# Editing an antibody against the phage repressor RstR

RstR is a transcriptional repressor from the cryptic phage CTXphi. The site considered here centers on two helices and the short loop between them, and the binder is an antibody Fv.

Target sequence: MKIKERLANQRKAINKTQAQMADEIGISLTSYKKYESGEGLPTMENLVKIADALEISIDELCGRWATDENQELMLRLKKIQQLDEEEQKAISMVLESMLIRHSTKSILNHGA

Starting Fv: VH: QVQLQESGPGLVKPSETLSLTCTVSGFSISSSHLHWVRQAPGKGLEWLGVIYKGGNTEYNTPFTSRLTISVDTSKNQFSLKLSSVTAADTAVYYCARSSLMAFDHWGQGTLVTVSS VL: EIVLTQSPDFQSVTPKEKVTITCRASQSVSSYLHWYQQKPDQSPKLLIKHASTLESGIPSRFSGSGSGTDFTLTINSLEAEDAATYYCQQGFSLPWTFGQGTKLEIK

Backbone model:
Amino acid sequence: MKIKERLANQRKAINKTQAQMADEIGISLTSYKKYESGEGLPTMENLVKIADALEISIDELCGRWATDENQELMLRLKKIQQLDEEEQKAISMVLESMLIRHSTKSILNHGA
Amino acid sequence: QVQLQESGPGLVKPSETLSLTCTVSGFSISSSHLHWVRQAPGKGLEWLGVIYKGGNTEYNTPFTSRLTISVDTSKNQFSLKLSSVTAADTAVYYCARSSLMAFDHWGQGTLVTVSS
Amino acid sequence: EIVLTQSPDFQSVTPKEKVTITCRASQSVSSYLHWYQQKPDQSPKLLIKHASTLESGIPSRFSGSGSGTDFTLTINSLEAEDAATYYCQQGFSLPWTFGQGTKLEIK
Repeated sequence: MKIKERLANQRKAINKTQAQMADEIGISLTSYKKYESGEGLPTMENLVKIADALEISIDELCGRWATDENQELMLRLKKIQQLDEEEQKAISMVLESMLIRHSTKSILNHGA
Repeated sequence: QVQLQESGPGLVKPSETLSLTCTVSGFSISSSHLHWVRQAPGKGLEWLGVIYKGGNTEYNTPFTSRLTISVDTSKNQFSLKLSSVTAADTAVYYCARSSLMAFDHWGQGTLVTVSS
Repeated sequence: EIVLTQSPDFQSVTPKEKVTITCRASQSVSSYLHWYQQKPDQSPKLLIKHASTLESGIPSRFSGSGSGTDFTLTINSLEAEDAATYYCQQGFSLPWTFGQGTKLEIK
């Protein structure tokens, strides 16, 4: 997935308009629209500001840590950060339980 | 309450530098997009330029070689310098704040006359 | 650069009448068209933002409509204090530009 598509997807996921992004970043609306259309690339300075406004890492924005198959999972993880503290604790417990389960299966398959 | 107030000399000689200051209150200057707009006597409004939050500037094309907009966060002020002025630069100068591409607050304006 | 052309340049109107002012953009500005009122010796005041959103504190007799290239400011029942010059402004593309103005006077 190209940076322009990742940018548009991440913005829509947090319900911001292109005008809001331009205002938060401190650039013209036309310059921001060019980033999402692919007609222009942000500078590194502006890419950092975009990532900050989207509340994600530069690596996540650029897709360096995610495959296309993991895109839906990454969007769900972002939504989890919006949950209240109790809900986040519950999700952490589920994740930890699944990782322990997986490790246990790995040990049993080798130690049997 | 949001307020913007222009200050500076009302008379500037041709070829000299016009220098104005806008003092703001009721909002954070460092998180705002700040503009200069002028209006020649009996004429319409002309956008001169912006300093965005974060310090980036954009100037209207006729002014790119003569105009400087800067900010002083410690004094809660931003400024305009327009070099090499002529009688054509005689106008009321406004400072203004924008939000989502509209000017939501304006200073009261200050008349600057360019004359010998 | 985007040129905004207002119509009419001047209008003399009777109180209580409906007034319509138009603004035509030389290319699309989407909804980033805003309207200002300027009374003599005063700074402009924002009336309508983003084509149709009424600014806080502005009387409901003011309304705006349009998108793209054709925009309208309407005053549904003119009051004496509405005598002023009205400007449209586009915020879509730098440089931001204003219409030439429409002066309203009371008959």

All structures and binding outcomes here are computed rather than measured. Binder residues carry H: for the heavy chain or L: for the light chain, while target residues have no prefix. Numbering runs sequentially along each chain and follows no antibody scheme. Each mutant is built from and compared with the current lead, initially the starting Fv.

## L:Tyr32Phe

With L:Tyr32Phe in place, the binder is predicted to outperform the starting Fv. This CDR-L1 ring rests against Ala19 and Leu29 both before and after, so the contacts alone do not explain the gain. Shedding a polar hydroxyl may suit these two nonpolar neighbors. The mutant becomes the current lead.

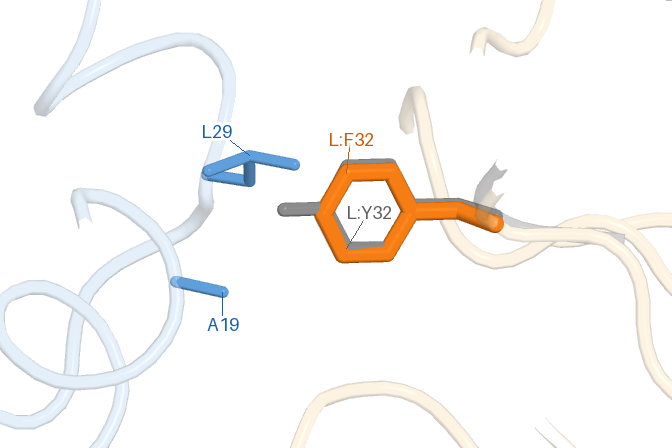
L:Tyr32Phe beside Ala19 and Leu29, with the old side chain gray, the new one orange and target residues blue. Dashes in these pictures mark polar contacts in a single prediction; the discussion ignores those that don't recur across predictions.

## H:His33Asn/H:Gly54Phe/L:Phe92Tyr/L:Ser93Asp

The combination H:His33Asn/H:Gly54Phe/L:Phe92Tyr/L:Ser93Asp favors predicted binding. In CDR-H1, H:Asn33 hydrogen bonds to Asp23, where histidine lay against that residue and bonded to its backbone. In CDR-H2, a glycine that only grazed Lys49 gives way to a ring covering Ile25 and Lys49.

In CDR-L3, L:Tyr92 firms up faint contacts with Leu29 and Lys33, and L:Asp93 turns a passing touch on Thr30 into close contact and a hydrogen bond. The fuller interface probably helps, though no single edit can take the credit. All four carry forward.

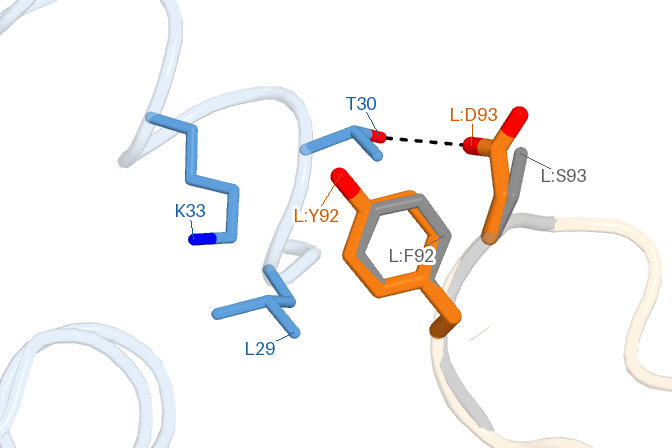
L:Phe92Tyr/L:Ser93Asp with Leu29, Thr30 and Lys33.

## L:Phe32Leu

When L:Phe32Leu is introduced into the current lead, predicted binding declines. Leucine hardly reaches Ala19 and Leu29, and H:Leu100 also loses contact with Ala19. H:Lys53 shifts its hydrogen bond from the backbone of Glu24 to that of Asp23. Being hydrophobic seems insufficient here without the ring's reach, and L:Phe32 stays.

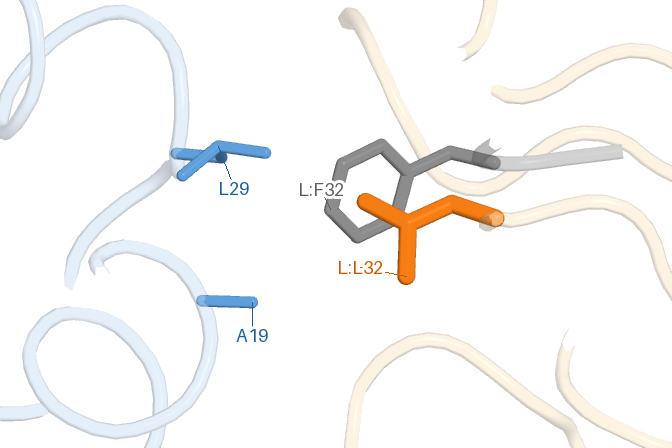
L:Phe32Leu with Ala19 and Leu29.

## L:Tyr92Gln

With L:Tyr92Gln, binding drops, per the model. Tyrosine lies against Leu29 and Lys33, whereas glutamine hydrogen bonds to Lys33 and, through its own backbone, to Thr30. Hydrogen bonds must compete with water, and these apparently do not repay the lost packing. The edit is dropped.

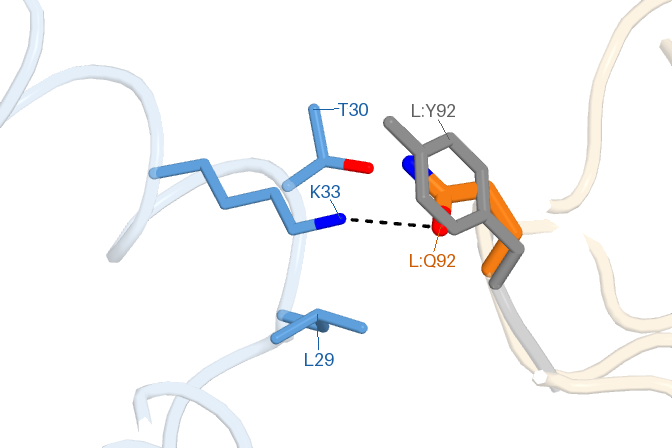
L:Tyr92Gln with Leu29, Thr30 and Lys33.

## L:Tyr92His

After L:Tyr92His, the binder is expected to lose affinity relative to the current lead. Histidine makes the same trade as glutamine, giving up packing on Leu29 and Lys33 for hydrogen bonds to Thr30 and Lys33. Neighboring L:Asp93 also sits less snugly on Thr30. A small polar ring seems a poor substitute for a larger one, so tyrosine remains.

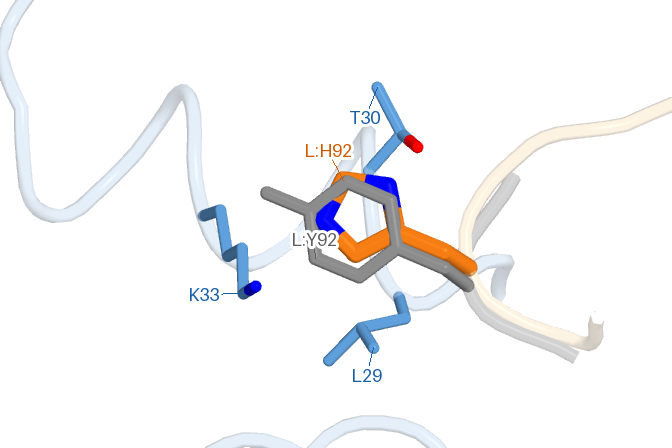
L:Tyr92His with Leu29, Thr30 and Lys33.

## L:Ser30Glu

L:Ser30Glu in CDR-L1 is predicted to favor binding. Serine has no lasting contact with the target, but glutamate forms a salt bridge with Lys33. Its length and negative charge likely let an idle position engage the lysine's positive tip. This mutant becomes the current lead.

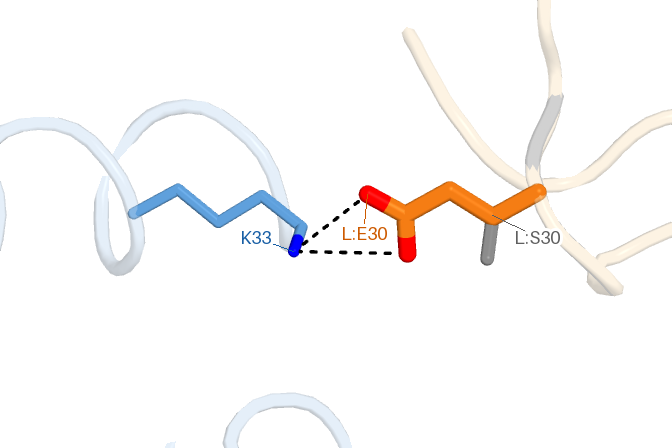
L:Ser30Glu with Lys33.

## H:Ile29Val/H:Phe54Tyr/H:Ser99Thr/L:Phe32Gln

When H:Ile29Val/H:Phe54Tyr/H:Ser99Thr/L:Phe32Gln enters the current lead, modelled binding declines. L:Gln32 keeps Leu29 but loses Ala19. H:Tyr54 still covers Ile25 and Lys49, yet nearby H:Tyr52 and H:Lys53 lose their hydrogen bonds to the backbones of Ser28 and Glu24. As before, position H:29 stays off the target and H:99 only brushes Asp23. Either the lost light-chain ring or the disturbed CDR-H2 could be responsible. None of the edits is kept.

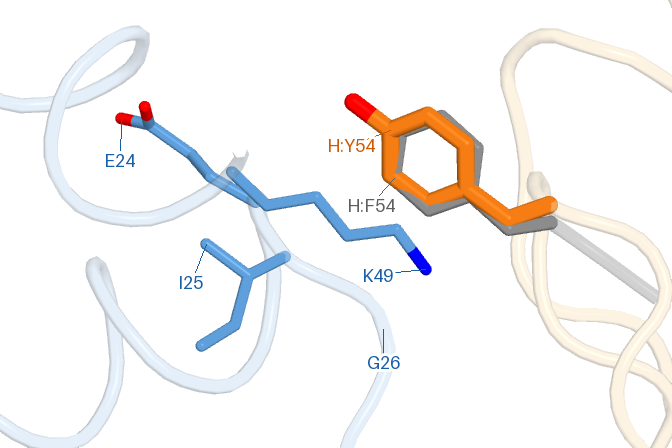
H:Phe54Tyr with Glu24, Ile25, Gly26 and Lys49.

## H:Ile29Val/H:Ser31Thr/H:Asn33His/L:Leu94Asn

With H:Ile29Val/H:Ser31Thr/H:Asn33His/L:Leu94Asn, binding drops sharply, per the model. Positions H:29 and H:31 have no stable target contact in either form, and H:His33 moves the Asp23 hydrogen bond to that residue's backbone. L:Asn94 abandons leucine's contact with Ser28, while H:Met101 comes away from Ala19 and Leu29 and H:Tyr52 loses its Ser28 bond. The lost packing is a plausible cause, but four simultaneous edits leave that open. The current lead stands.

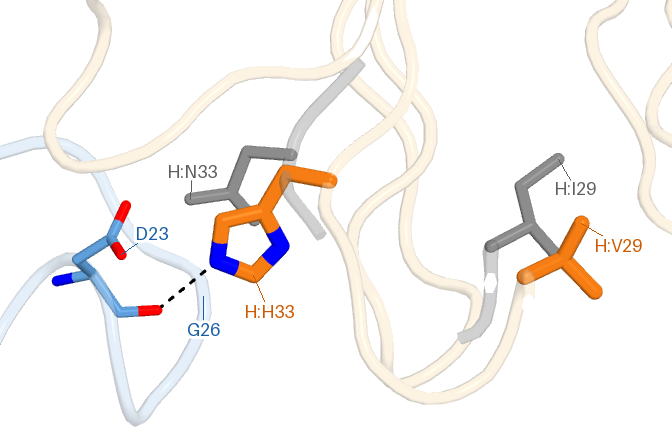
H:Asn33His/H:Ile29Val with Asp23 and Gly26.

## H:Asn33Tyr/H:Leu100Tyr/L:Glu30Asp/L:Leu94His

After H:Asn33Tyr/H:Leu100Tyr/L:Glu30Asp/L:Leu94His, the binder shows a large predicted loss in affinity. All four original residues touch the target: H:Asn33 at Asp23, H:Leu100 at Ala19, Gln20 and Asp23, L:Glu30 at Lys33, and L:Leu94 at Ser28. The mutant cannot be placed reliably on RstR, so there are no new contacts to explain the result. Crowding by three added rings is one possibility. The set is discarded.

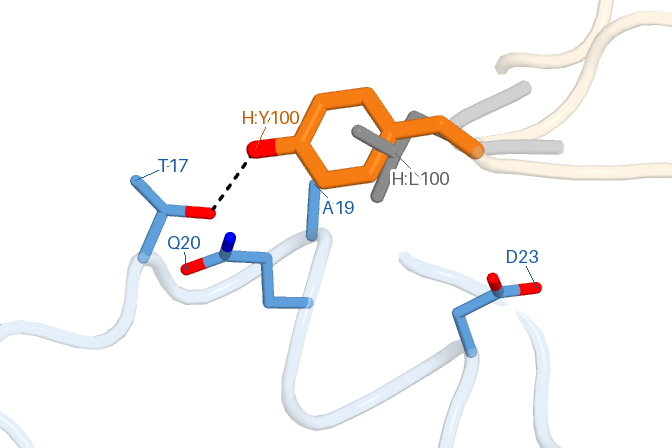
H:Leu100Tyr with Thr17, Ala19, Gln20 and Asp23.

## H:Asn33His

With H:Asn33His alone, the binder is predicted to roughly match the current lead. Histidine replaces asparagine's hydrogen bond to Asp23 with one to its backbone, and also leans against it. Either arrangement appears adequate, which suggests this edit was not the main problem when it accompanied L:Leu94Asn. Asparagine stays.

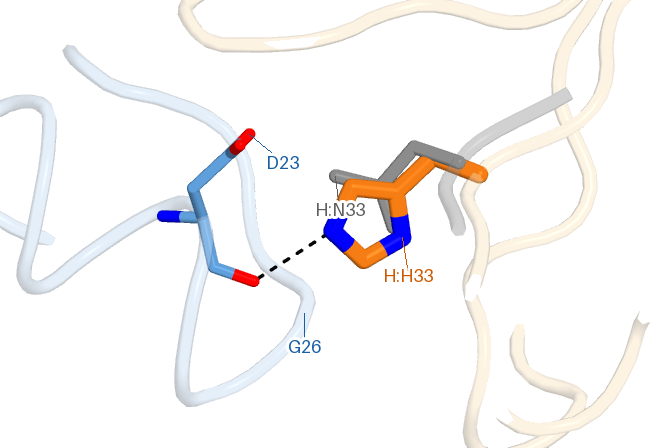
H:Asn33His with Asp23 and Gly26.

## H:Phe54Met

H:Phe54Met in CDR-H2 strongly disfavors predicted binding. Methionine keeps Lys49 but lets go of Ile25, and the hydrogen bonds from H:Tyr52 and H:Lys53 to the target backbone disappear. Phenylalanine's rigid, nonpolar ring may seat the whole loop in a way a flexible chain cannot. H:Phe54 is retained.

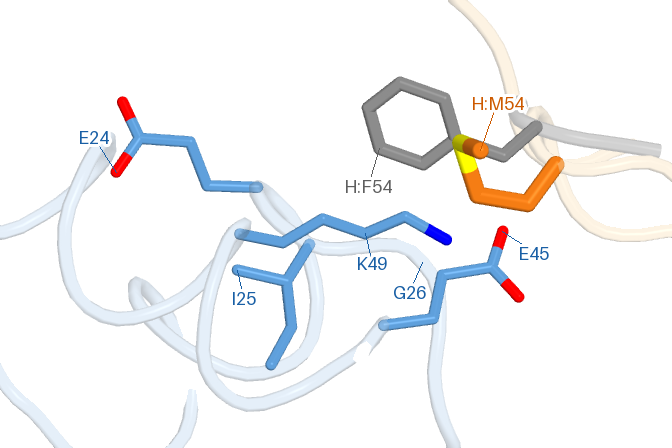
H:Phe54Met with Glu24, Ile25, Gly26, Glu45 and Lys49.

## L:Tyr92Phe

When L:Tyr92Phe is introduced, computed binding holds about steady. In the current lead, tyrosine rests on Thr30 and Lys33, and phenylalanine keeps only the latter contact. Taken with the glutamine and histidine mutants, this suggests that a six-membered ring against lysine's hydrocarbon stem matters more than the hydroxyl. The current lead is unchanged.

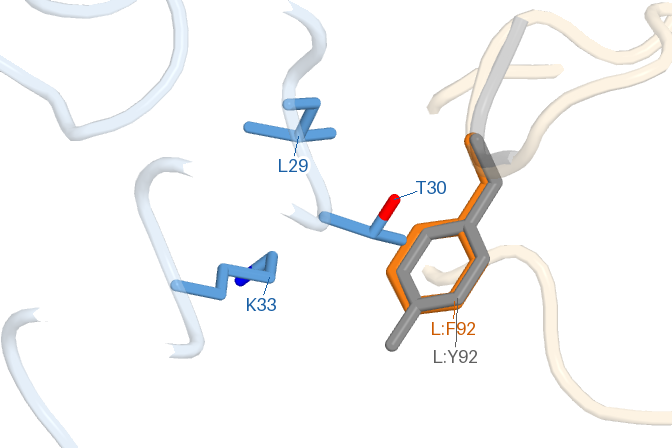
L:Tyr92Phe with Leu29, Thr30 and Lys33.

## H:Phe54Met/H:Asn56Asp/L:Phe32Tyr/L:Tyr92Thr

With H:Phe54Met/H:Asn56Asp/L:Phe32Tyr/L:Tyr92Thr, binding falls steeply, per the model. H:Met54 reaches both Ile25 and Lys49 this time, but H:Tyr52 again loses its Ser28 bond. H:Asp56 swaps a hydrogen bond to the Gly26 backbone for a salt bridge with Lys49, which also puts it near negatively charged Glu45.

L:Tyr32 keeps Ala19 and Leu29, while L:Thr92 leaves Lys33, touching Leu29 and bonding through its backbone to Leu29 and Thr30. Methionine is costly even alone, but the other edits may add to the loss. None carries forward.

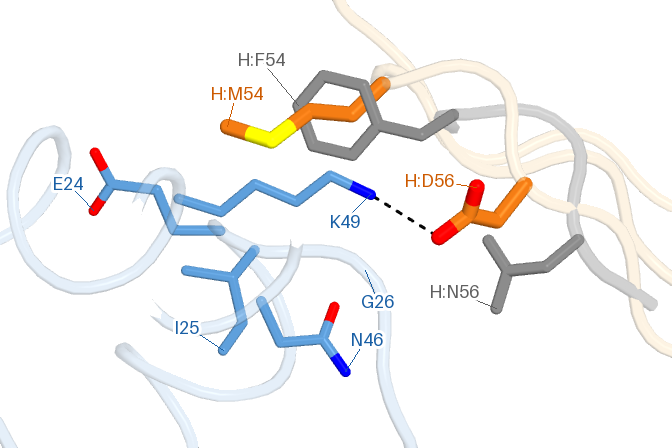
H:Phe54Met/H:Asn56Asp with Glu24, Ile25, Gly26, Asn46 and Lys49.

## L:Leu94Asn

After L:Leu94Asn alone, the binder is expected to show a large loss in affinity. The Ser28 contact vanishes, and H:Met101 in CDR-H3 again parts from Ala19 and Leu29. Leucine seems both to cover the target's loop and to support heavy-chain packing, which polar asparagine does not. This edit could account for the earlier steep drop in the mutant that contained it. Leucine stays.

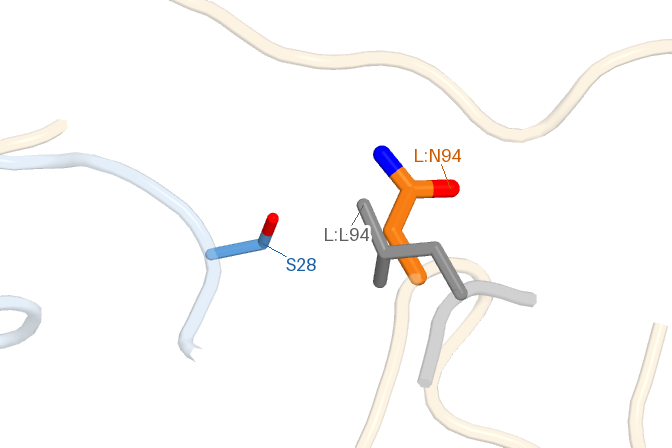
L:Leu94Asn with Ser28.

## H:Ser32Ala/H:Phe54Tyr/H:Ser99Thr/L:Phe32Gln

With H:Ser32Ala/H:Phe54Tyr/H:Ser99Thr/L:Phe32Gln in place, the binder is predicted to underperform the current lead. Position H:32 remains off the target, H:Thr99 still only skims Asp23, and H:Tyr54 retains Ile25 and Lys49. As in the earlier mutant sharing three of these edits, L:Gln32 loses Ala19, and H:Tyr52 and H:Lys53 lose their bonds to the target backbone. New packing elsewhere, including H:Met101 on Ala22, apparently does not compensate. The repeat points to the shared edits without separating them, and the set is dropped.

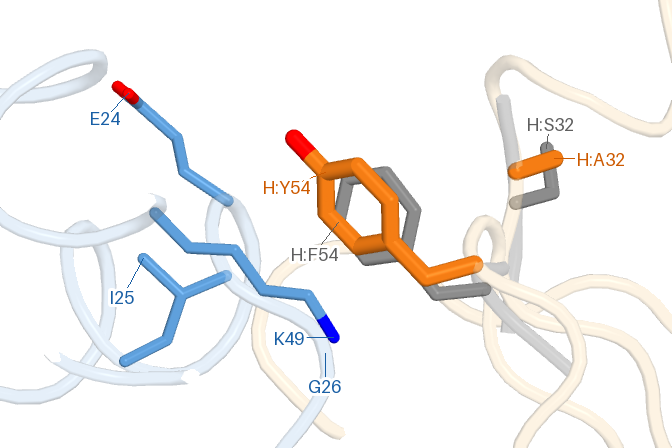
H:Phe54Tyr/H:Ser32Ala with Glu24, Ile25, Gly26 and Lys49.

## The final design

The best design overall carries H:His33Asn/H:Gly54Phe/L:Ser30Glu/L:Tyr32Phe/L:Phe92Tyr/L:Ser93Asp. It is predicted to bind far better than the starting Fv, and its interface is modelled with confidence.

Final Fv: VH: QVQLQESGPGLVKPSETLSLTCTVSGFSISSSNLHWVRQAPGKGLEWLGVIYKFGNTEYNTPFTSRLTISVDTSKNQFSLKLSSVTAADTAVYYCARSSLMAFDHWGQGTLVTVSS VL: EIVLTQSPDFQSVTPKEKVTITCRASQSVESFLHWYQQKPDQSPKLLIKHASTLESGIPSRFSGSGSGTDFTLTINSLEAEDAATYYCQQGYDLPWTFGQGTKLEIK

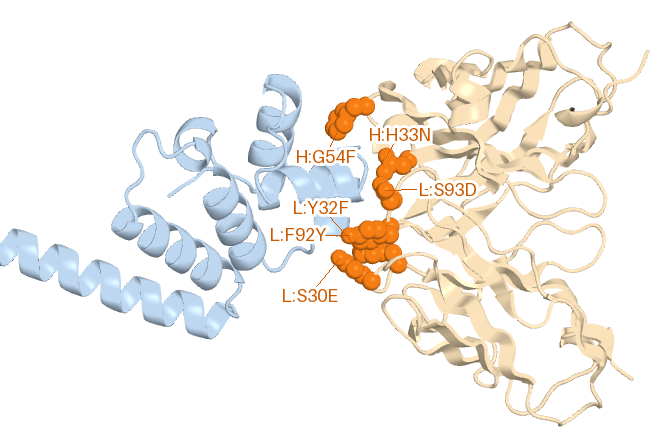
The final complex, with RstR pale blue, the binder pale orange and side chains that differ from the start as orange spheres.

## What RstR wants from a binder

The predictions favor well-fitted nonpolar side chains: H:Phe54 against Ile25 and Lys49, L:Leu94 over Ser28, and L:Phe32 against Ala19 and Leu29. At Lys33, they favor a tyrosine or phenylalanine ring at L:92 together with a salt bridge from L:Glu30. Asparagine and histidine serve about equally at H:33, facing Asp23.

Around these positions, H:Tyr52, H:Lys53 and H:Asn56 hydrogen bond to the target backbone, L:Asp93 bonds to Thr30, and H:Leu100 and H:Met101 pack around Ala19. None of these is edited alone, so their individual worth is uncertain.

The predictions argue most strongly against methionine at H:54 and asparagine at L:94, and also against leucine at L:32 and glutamine or histidine at L:92. On this surface, they favor adding polar contacts where the existing packing stays intact.